User: What is the target?

Expert: It is part of SBDS, a vertebrate protein involved in ribosome maturation.

User: The binder is an antibody Fv, and these are the sequences.

Target: PCCSQALEVIRQLKESMEIQRAHMRLRLVLPAKEAKRLKEKLKPLLQVVESEDFDEELEMVVLVDPGCFREIDELIRCETKGRGSLEVLNLKDVEEGEEKF

Starting design: VH: DVQLQESGPSLVKPSQTLSLTCSVTGDSVTRGRWSWIRKFPGNRLEYMGYVDYKGDPYYNPSLKSRISITRDTSKNQYYLDLNSVTTEDTATYYCANLRRQYWGQGTLVTVSA VL: DIVLTQSPATLSVTPGNSVSLSCRASQSIHSSLHWYQQKSHESPRLLIKYADVLLSGIPSRFRGRGRGTRFRLSINSVETEDFGMYFCQQSSSLPYTFGGGTKLEIK

Folding the sequences together gives this model.
Amino acid sequence: PCCSQALEVIRQLKESMEIQRAHMRLRLVLPAKEAKRLKEKLKPLLQVVESEDFDEELEMVVLVDPGCFREIDELIRCETKGRGSLEVLNLKDVEEGEEKF
Amino acid sequence: DVQLQESGPSLVKPSQTLSLTCSVTGDSVTRGRWSWIRKFPGNRLEYMGYVDYKGDPYYNPSLKSRISITRDTSKNQYYLDLNSVTTEDTATYYCANLRRQYWGQGTLVTVSA
Amino acid sequence: DIVLTQSPATLSVTPGNSVSLSCRASQSIHSSLHWYQQKSHESPRLLIKYADVLLSGIPSRFRGRGRGTRFRLSINSVETEDFGMYFCQQSSSLPYTFGGGTKLEIK
């Protein structure tokens, strides 16, 4: 399920470039205090959790629908009061598979 | 400017306990996971375990109950104890923090009669 | 444990030529594969995190790719400072594991 902001972003991407099954790969770093609660709020927005590593901060590498990017970014910034971070690593297909060489 | 420095004996006899210290400057051992990693002759690397920000350890099951990783926050140090060593424990031992990419220079420990 | 198999074990190259190193995982690790360089008498140096993200300060001639179980590290136009050992490492599950390494040496 896409959020309302996600629907608008998807439409804009289709207008400016050909995107059919692209996803964004993100690295999220969430402060420990907010990590558990924020992870639960983020869960429905994440397609694949590629890694999860809890240290003094929760580090996640995830695949998300580009249409949910803004909601994810806003949720992290608001809930952590700017202490959390989000890094866009690259665009990937939805289905995980081996890259052929 | 963060530095990790391994210290301890370079020669240990079989059946004894190998004890190493990692001294950390420029960051706190209360931040993140502080690991021990060793490199055997022949260039094989093994992740041994860590002590985390709460002081809780993780140990590689391959080392079973032989390993202990602890810390002293007042000295900003963390430690490796590996008991009942054999010649197969001869390796270069590194302390490291993988998320922040801090590495010590490594210290060679030889286990020999 | 997740086994990482690197090939070739040794790669001899004349500076200026390009090379590609392989790392294969025994099960899917998604993108949780990292590449290290280790020169003689030095500590490992992280070059690439998460399969294809180049760390700051690492020359752009290094490129990583792969996902799932098959990964490659490419070095375009090898320079003399590039010779040494290269290891892949997975962070998908504990214990973290390393590949057996590829030695890059001058031909």
């Amino acid at each position: 399920p896409c959020c309302s902001q996600a629907l608008e972003v998807i439409r804009q991407l289709k207008e400016s470039m050909e995107i059919q099954r692209a996803h964004m790969r993100l690295r999220l770093v969430l402060p420990a205090k907010e990590a558990k609660r924020l992870k639960e709020k983020l869960k429905p927005l994440l397609q694949v959790v590629e890694s999860e590593d809890f240290d003094e901060e929760l580090e996640m590498v995830v695949l998300v629908d580009p249409g949910c990017f803004r909601e994810i970014d806003e949720l992290i910034r608001c809930e952590t009061k700017g202490r959390g971070s989000l890094e866009v690593l690259n665009l990937k297909d939805v289905e995980e598979g081996e890259e052929k060489f | 400017d963060v530095q990790l420095q391994e210290s301890g004996p370079s020669l240990v006899k079989p059946s004894q306990t190998l004890s190493l210290t990692c001294s950390v400057t420029g960051d706190s051992v209360t931040r993140g996971r502080w690991s021990w990693i060793r490199k055997f002759p022949g260039n094989r690397l093994e992740y041994m375990g860590y002590v985390d920000y709460k002081g809780d350890p993780y140990y590689n099951p391959s080392l079973k109950s032989r390993i202990s990783i602890t810390r002293d926050t007042s000295k900003n140090q963390y430690y490796l104890d590996l008991n009942s060593v054999t010649t197969e424990d001869t390796a270069t031992y590194y302390c490291a923090n993988l998320r922040r990419q801090y590495w010590g220079q490594g210290t060679l420990v030889t286990v020999s009669a | 444990d997740i086994v990482l198999t690197q090939s070739p074990a040794t790669l001899s190259v004349t500076p200026g030529n390009s090379v590609s190193l392989s790392c294969r995982a025994s099960q899917s690790i998604h993108s949780s594969l990292h590449w290290y360089q280790q020169k003689s008498h030095e500590s490992p140096r992280l070059l690439i995190k998460y399969a294809d993200v180049l760390l700051s300060g690492i020359p752009s001639r290094f490129r990583g790719r792969g996902r799932g179980t098959r990964f490659r590290l490419s070095i375009n136009s090898v320079e003399t400072e590039d010779f040494g050992m290269y290891f892949c490492q997975q962070s998908s599950s504990l214990p973290y594991t390393f590949g057996g390494g590829t030695k890059l040496e001058i031909k």

What is the site like?

Expert: Its strands carry acidic Glu50, Asp53, Glu59 and Glu87, basic Arg25 and Arg27, and hydrophobic Val61 and Leu89. Beside them is an acidic loop, Asp55 to Glu57. Binder residues are labelled VH or VL, and the rest are the target's. Numbering is sequential along each chain, not by an antibody scheme. All structures and outcomes here are computed, and none comes from an assay.

User: Taking the starting design as the current lead, can VH Tyr53Arg out-bind it?

Expert: No, it is predicted to fall short. VH Tyr53, in CDR-H2, rests against Asp55 and Glu56, while the arginine candidate has no reliable pose. A positive charge looks natural beside this acidic loop, but the tyrosine's flat ring may matter more.

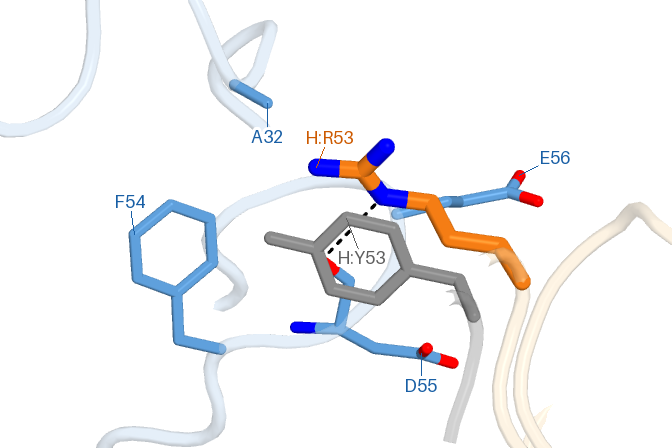
VH Tyr53Arg near target Phe54, Asp55 and Glu56, with the old side chain gray, the new one orange and target residues blue. Each close-up shows one of several predicted models, with close polar atoms joined by dashes; the text follows the consensus of the predictions, so the two can differ.

User: Where does VL Ser31Lys stand relative to the current lead?

Expert: Behind it in predicted binding. VL Ser31, in CDR-L1, hydrogen-bonds to Arg25 and Glu50. The lysine candidate cannot be placed with confidence. A small neutral hydroxyl can serve oppositely charged partners, whereas lysine might repel Arg25.

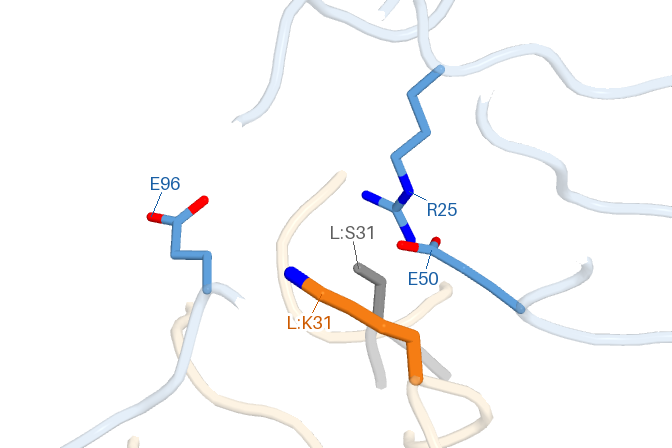
VL Ser31Lys with target Arg25, Glu50 and Glu96.

User: Does VL Ser32Asp improve binding?

Expert: No, it makes predicted binding worse. This CDR-L1 serine only grazes Glu50 and Ser51. No dependable pose emerges with aspartate, whose negative charge is probably unwelcome near Glu50.

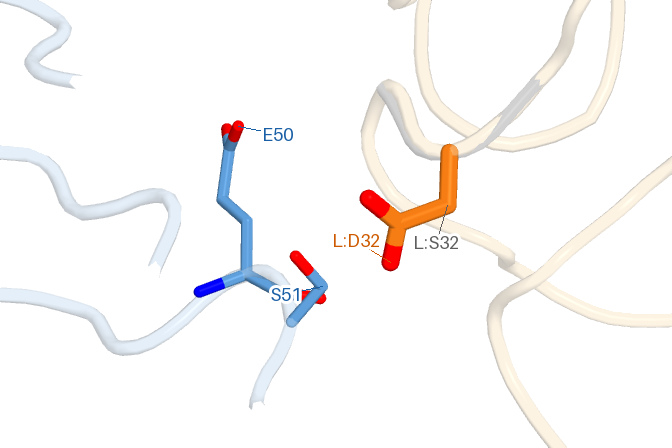
VL Ser32Asp, laid onto the earlier design's pose, with target Glu50 and Ser51.

User: Is VH Tyr53Asn worse than the current lead?

Expert: Yes, it is predicted to be worse. The ring that meets Asp55 and Glu56 gives way to a short amide, and the pose becomes uncertain. Both arginine and asparagine lose ground here, suggesting that the loop favors a broad aromatic surface.

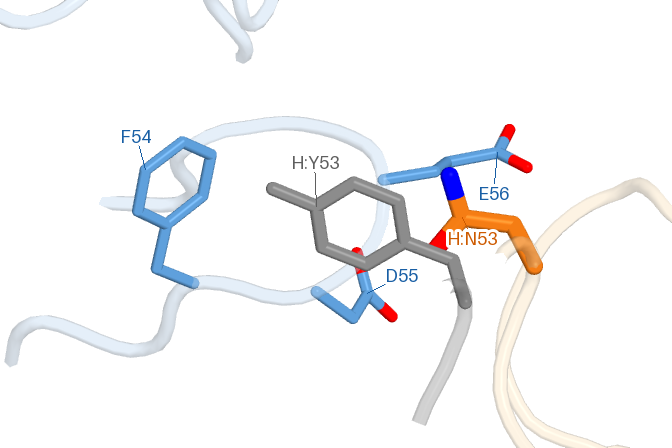
VH Tyr53Asn with target Phe54, Asp55 and Glu56.

User: Can VH Arg99Lys out-bind the current lead?

Expert: No, the prediction is a tie. VH Arg99, in CDR-H3, forms salt bridges with Asp53, Glu57 and Glu59 and hydrogen-bonds to the backbone of Asp53 and Glu57. Lysine keeps only the Asp53 and Glu59 bridges and close contact with Glu59. VL Ser31 also loses its bond to Arg25. Retaining the charge seems to be enough, but arginine stays.

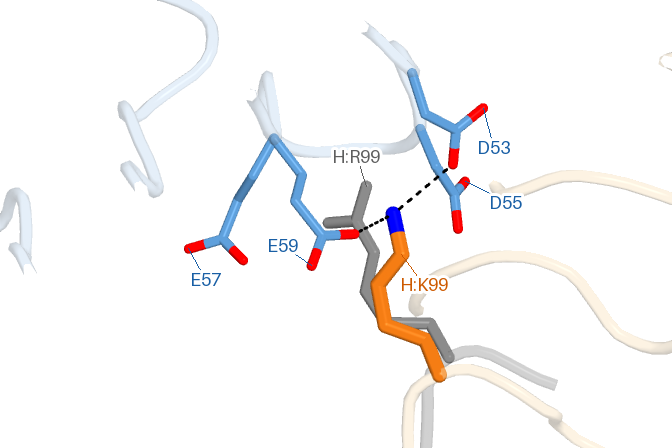
VH Arg99Lys with target Asp53, Asp55, Glu57 and Glu59.

User: Where does VL Tyr50Val stand?

Expert: Level with the current lead in predicted binding, so it is not adopted. This CDR-L2 tyrosine hydrogen-bonds to Glu59 and leans on Val61. Valine gives up both but nestles against Arg25, keeping the backbone bond to it. Elsewhere, the VL Thr69 backbone gains a bond to Glu98, and VH Arg99 loses its Glu57 bridge. The gains and losses may cancel.

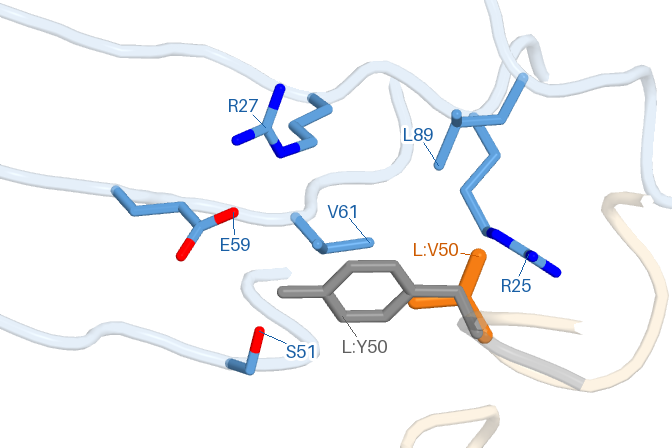
VL Tyr50Val with target Arg25, Arg27, Glu59, Val61 and Leu89.

User: Does VH Arg99Tyr improve binding?

Expert: No, predicted binding gets worse. Tyrosine cannot replace the salt bridges to Asp53, Glu57 and Glu59, and the candidate's pose is unresolved. Since lysine is tolerated, the missing positive charge is the likely cause.

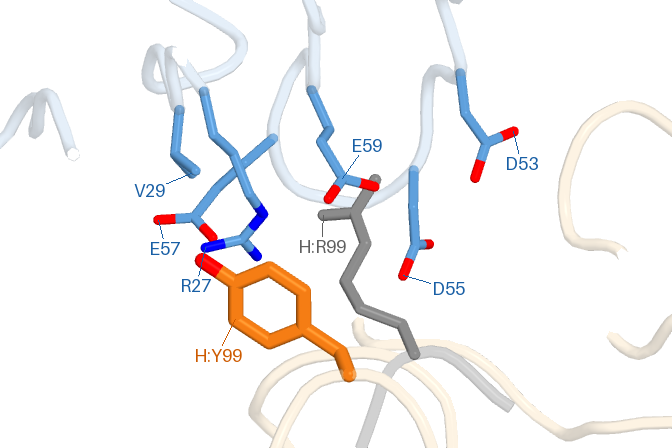
VH Arg99Tyr with target Asp53, Asp55, Glu57 and Glu59.

User: Is VH Gly32Phe worse than the current lead?

Expert: No, it is predicted to be far better, and becomes the current lead. The CDR-H1 glycine offers only a backbone hydrogen bond to Glu56. Phenylalanine keeps that and lays its ring against Asp55, Glu56 and Glu57. Even acidic residues have carbon surfaces to bury, and covering them apparently outweighs the loss of VH Arg99's Asp53 bridge and backbone bonds.

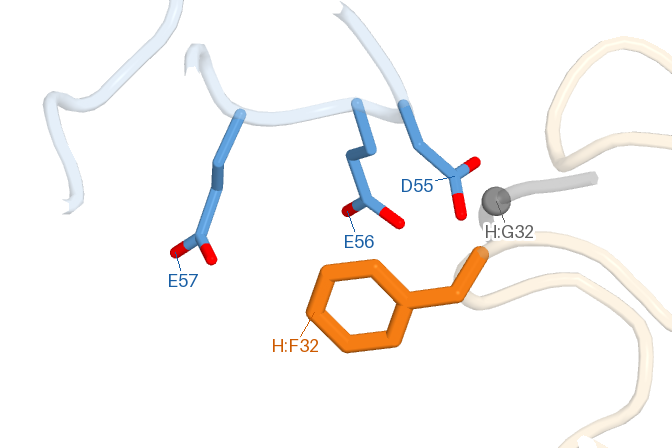
VH Gly32Phe with target Asp55, Glu56 and Glu57.

User: Can VL Asp52Ser out-bind the current lead?

Expert: Yes, it is predicted to, and the edit is carried forward. The CDR-L2 aspartate has a salt bridge with Arg25 and a hydrogen bond to Asn90. Serine merely brushes Leu89, and VL Tyr50 loses its backbone bond to Arg25. These contacts do not explain the gain. Shedding a negative charge may help against an acid-rich target.

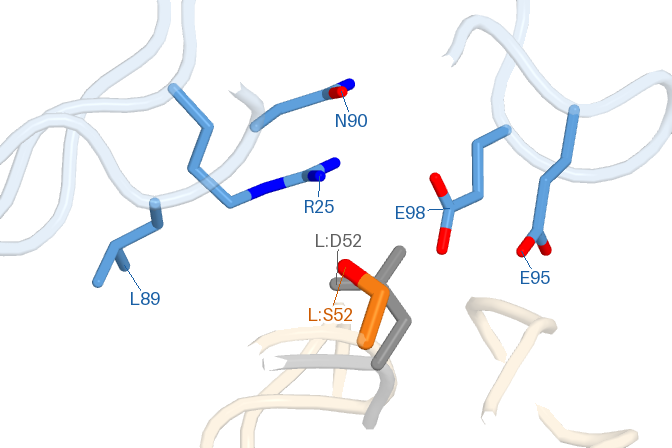
VL Asp52Ser with target Arg25, Leu89, Asn90, Glu95 and Glu98.

User: Where does VH Tyr53His + VL Lys49Asn + VL Ala51Asn stand?

Expert: Far behind the current lead in predicted binding. VH Tyr53 now touches Phe54 as well as Asp55 and Glu56. Framework residue VL Lys49 bridges to Glu87, though close to the like charge of Arg27, and VL Ala51 in CDR-L2 has no stable contact. The candidate has no trustworthy pose. The smaller ring or the lost bridge could be responsible, but the edits cannot be separated.

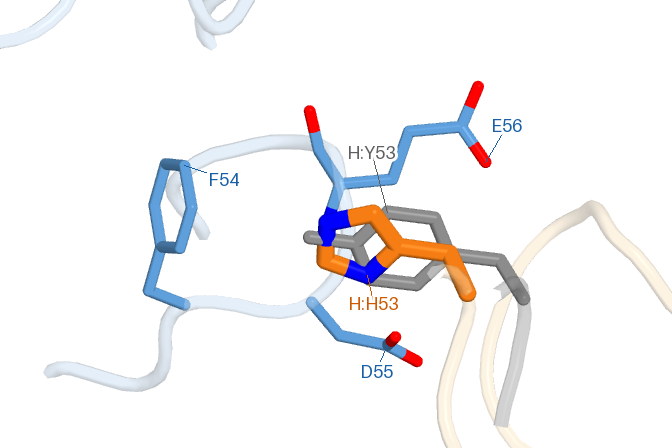
VH Tyr53His with target Phe54, Asp55 and Glu56.

User: Does VH Asp52Asn + VL Ser32Ile + VL Leu94Met improve binding?

Expert: Yes, in the prediction, and all three edits enter the current lead. VL Ser32 only skims Ser51, while isoleucine fits against Ser51 and Val61, a sensible place for a hydrophobic side chain. VH Asn52, in CDR-H2, removes a negative charge and lightly touches Asp55, where the aspartate had no lasting contact. VL position 94, in CDR-L3, has no stable contact either way. The credit belongs to the set.

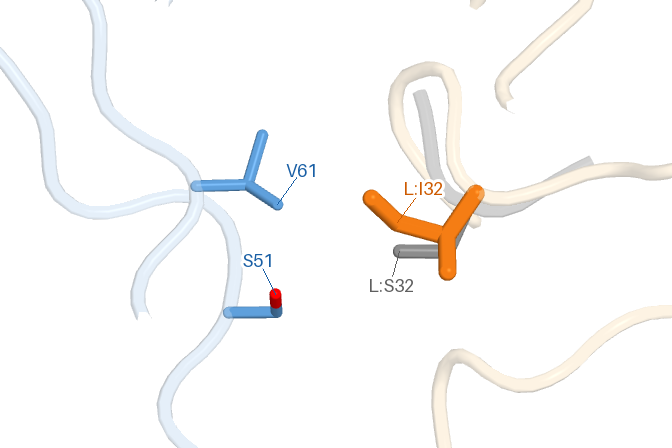
VL Ser32Ile with target Ser51 and Val61.

User: Is VH Phe32Ala + VH Gln101Asn + VL Ile32Phe worse than the current lead?

Expert: Yes, far worse by prediction, with no reliable pose. Alanine removes the ring covering Asp55 to Glu57, and phenylalanine brings extra bulk to where VL Ile32 meets Ser51 and Val61. VH Gln101, in CDR-H3, has no regular contact to lose. The missing ring is a plausible cause, given its earlier benefit, but is not isolated here.

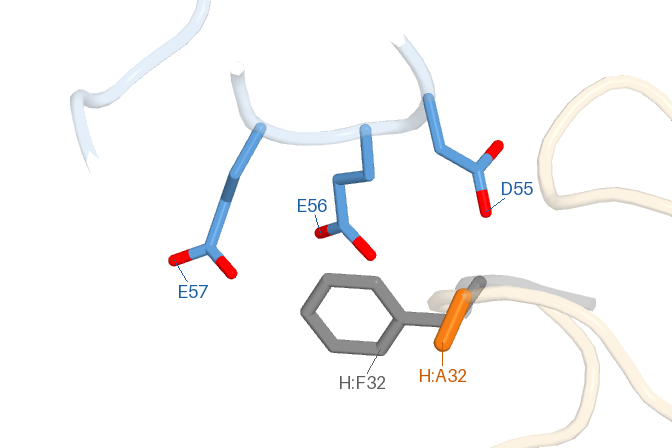
VH Phe32Ala with target Asp55, Glu56 and Glu57.

User: Can VL Tyr50Ser out-bind the current lead?

Expert: No, it is predicted to fall far short. VL Tyr50 now hydrogen-bonds to Arg27 and Glu59 and lies against Arg27, Val61 and Leu89. With serine the pose is uncertain. Valine's earlier tie suggests that hydrophobic bulk matters more than a hydroxyl, although that comparison involves a different lead with fewer tyrosine contacts.

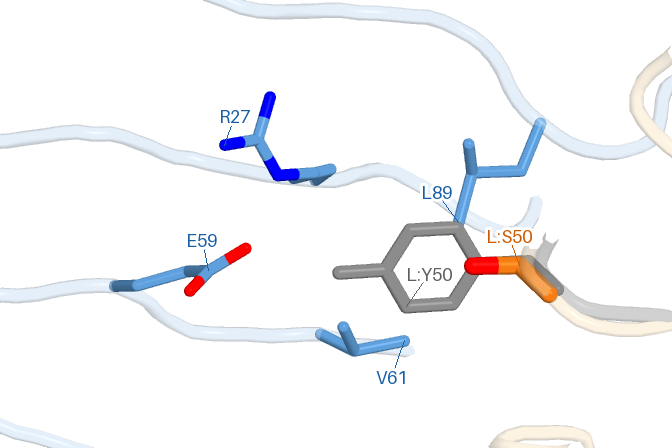
VL Tyr50Ser, laid onto the earlier design's pose, with target Arg27, Glu59, Val61 and Leu89.

User: Where does VH Arg31Ser + VH Arg99Trp + VL Ser31Asp stand?

Expert: Far behind the current lead in predicted binding, and without a dependable pose. VH Arg31, in CDR-H1, bridges to Glu56, VH Arg99 bridges to Glu57, and VL Ser31 hydrogen-bonds to Arg25. The edits remove both positive charges and add a negative one. Together that probably suits this acidic surface poorly, even if aspartate could pair with Arg25.

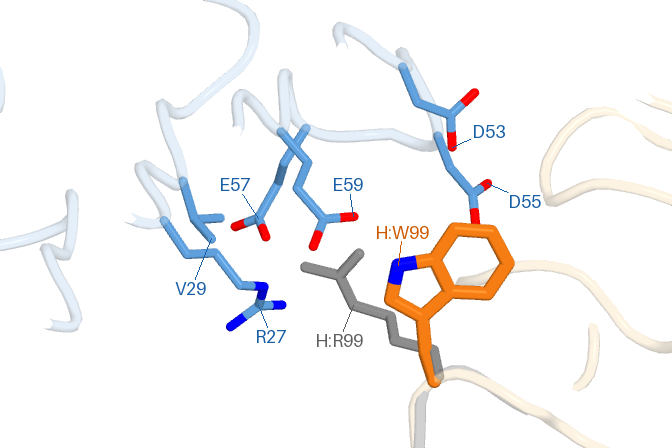
VH Arg99Trp, laid onto the earlier design's pose, with target Arg27, Asp55, Glu57 and Glu59.

User: Does VH Arg99Asn improve binding?

Expert: No, it makes predicted binding far worse. Arginine bridges to Glu57 despite sitting near Arg27, whereas asparagine holds no stable contact. VH Asn52 and VH Tyr53 gain hydrogen bonds to Asp55, but VH Phe32 loses its contact with Asp55, Glu56 and Glu57. The long cation may help hold the loop against that ring.

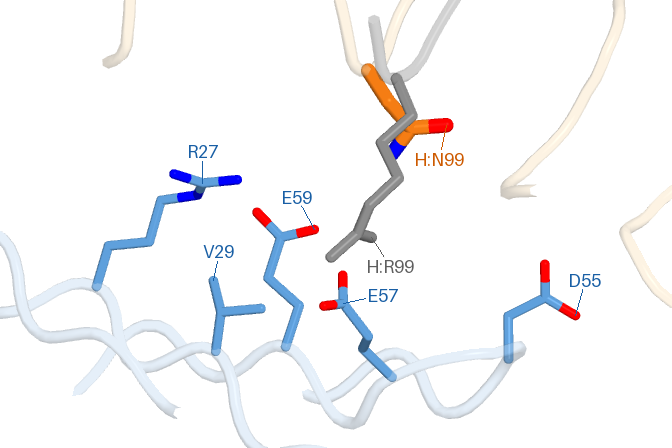
VH Arg99Asn with target Arg27, Asp55, Glu57 and Glu59.

User: Is VH Arg31Ser + VH Phe32Gly + VL Ile32Lys worse than the current lead?

Expert: Yes, it is predicted to be far worse. VH Ser31 has a hydrogen bond to Glu56 in place of the salt bridge, and VH Gly32 keeps only its backbone bond. VL Lys32 still meets Ser51 but trades Val61 for a bridge to Glu59. Elsewhere, VH Arg99 regains its Asp53 bridge, while VH Arg33 loses hydrogen bonds to Phe54 and Asp55. New salt bridges seem unable to offset the lost packing, though no single edit can be blamed.

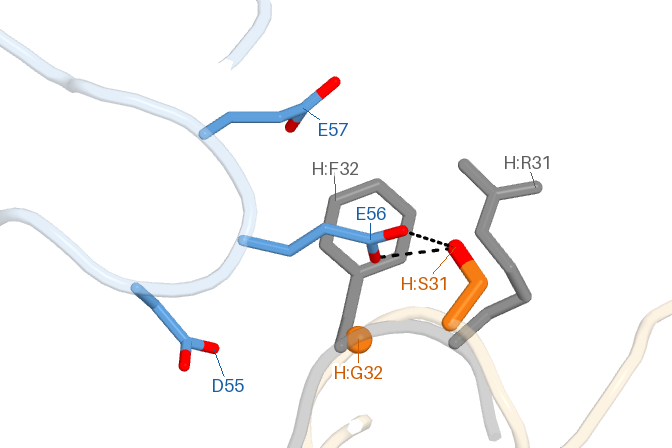
VH Phe32Gly + VH Arg31Ser with target Asp55, Glu56 and Glu57.

User: Can VH Tyr53Asp + VH Arg99Pro + VL Ser31Asp out-bind the current lead?

Expert: No, it falls far short in the prediction, and its placement is unresolved. An acid replaces the ring beside Phe54, Asp55 and Glu56, proline removes the Glu57 bridge and may distort CDR-H3, and another acid replaces the hydroxyl bonded to Arg25. Any of these could contribute.

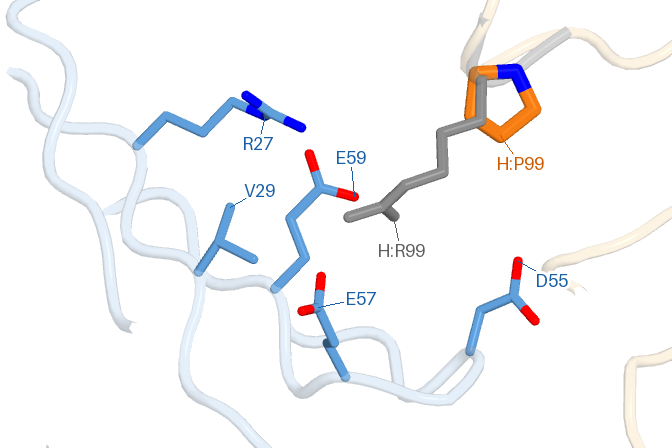
VH Arg99Pro, laid onto the earlier design's pose, with target Arg27, Asp55, Glu57 and Glu59.

User: Which design is best overall?

Expert: The one carrying VH Gly32Phe + VH Asp52Asn + VL Ser32Ile + VL Asp52Ser + VL Leu94Met. It is predicted to bind far better than the start, with a confidently modelled interface.

Final design: VH: DVQLQESGPSLVKPSQTLSLTCSVTGDSVTRFRWSWIRKFPGNRLEYMGYVNYKGDPYYNPSLKSRISITRDTSKNQYYLDLNSVTTEDTATYYCANLRRQYWGQGTLVTVSA VL: DIVLTQSPATLSVTPGNSVSLSCRASQSIHSILHWYQQKSHESPRLLIKYASVLLSGIPSRFRGRGRGTRFRLSINSVETEDFGMYFCQQSSSMPYTFGGGTKLEIK

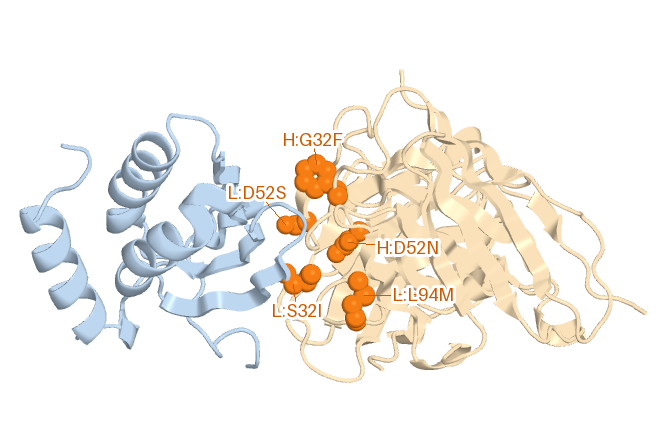
The whole final complex, with the target pale blue, the binder pale orange and side chains that differ from the start as orange spheres.

User: What does this target want from a binder?

Expert: At the acidic loop, the predictions favor aromatic rings backed by positive charges. VH Phe32 and VH Tyr53 cover the stretch from Phe54 to Glu57. VH Arg31 pairs with Glu56, and VH Arg33, never edited, pairs with Asp53 and Asp55. VH position 99 appears to need a long cation, with lysine matching arginine in the starting design.

On the strands, they favor hydrophobic bulk at VL position 50, where tyrosine covers Arg27, Val61 and Leu89, and small neutral serines at VL positions 31 and 52. VL Ile32 fits against Val61, though its benefit is seen only in combination, and VL Lys49 supplies a bridge to Glu87.

The predictions argue against giving up the VH rings, removing the charge at VH position 99, shrinking VL Tyr50 to serine, or putting lysine at VL position 31 or aspartate at VL position 32. Despite the site's acidity, they favor keeping close packing over trading it for more charge.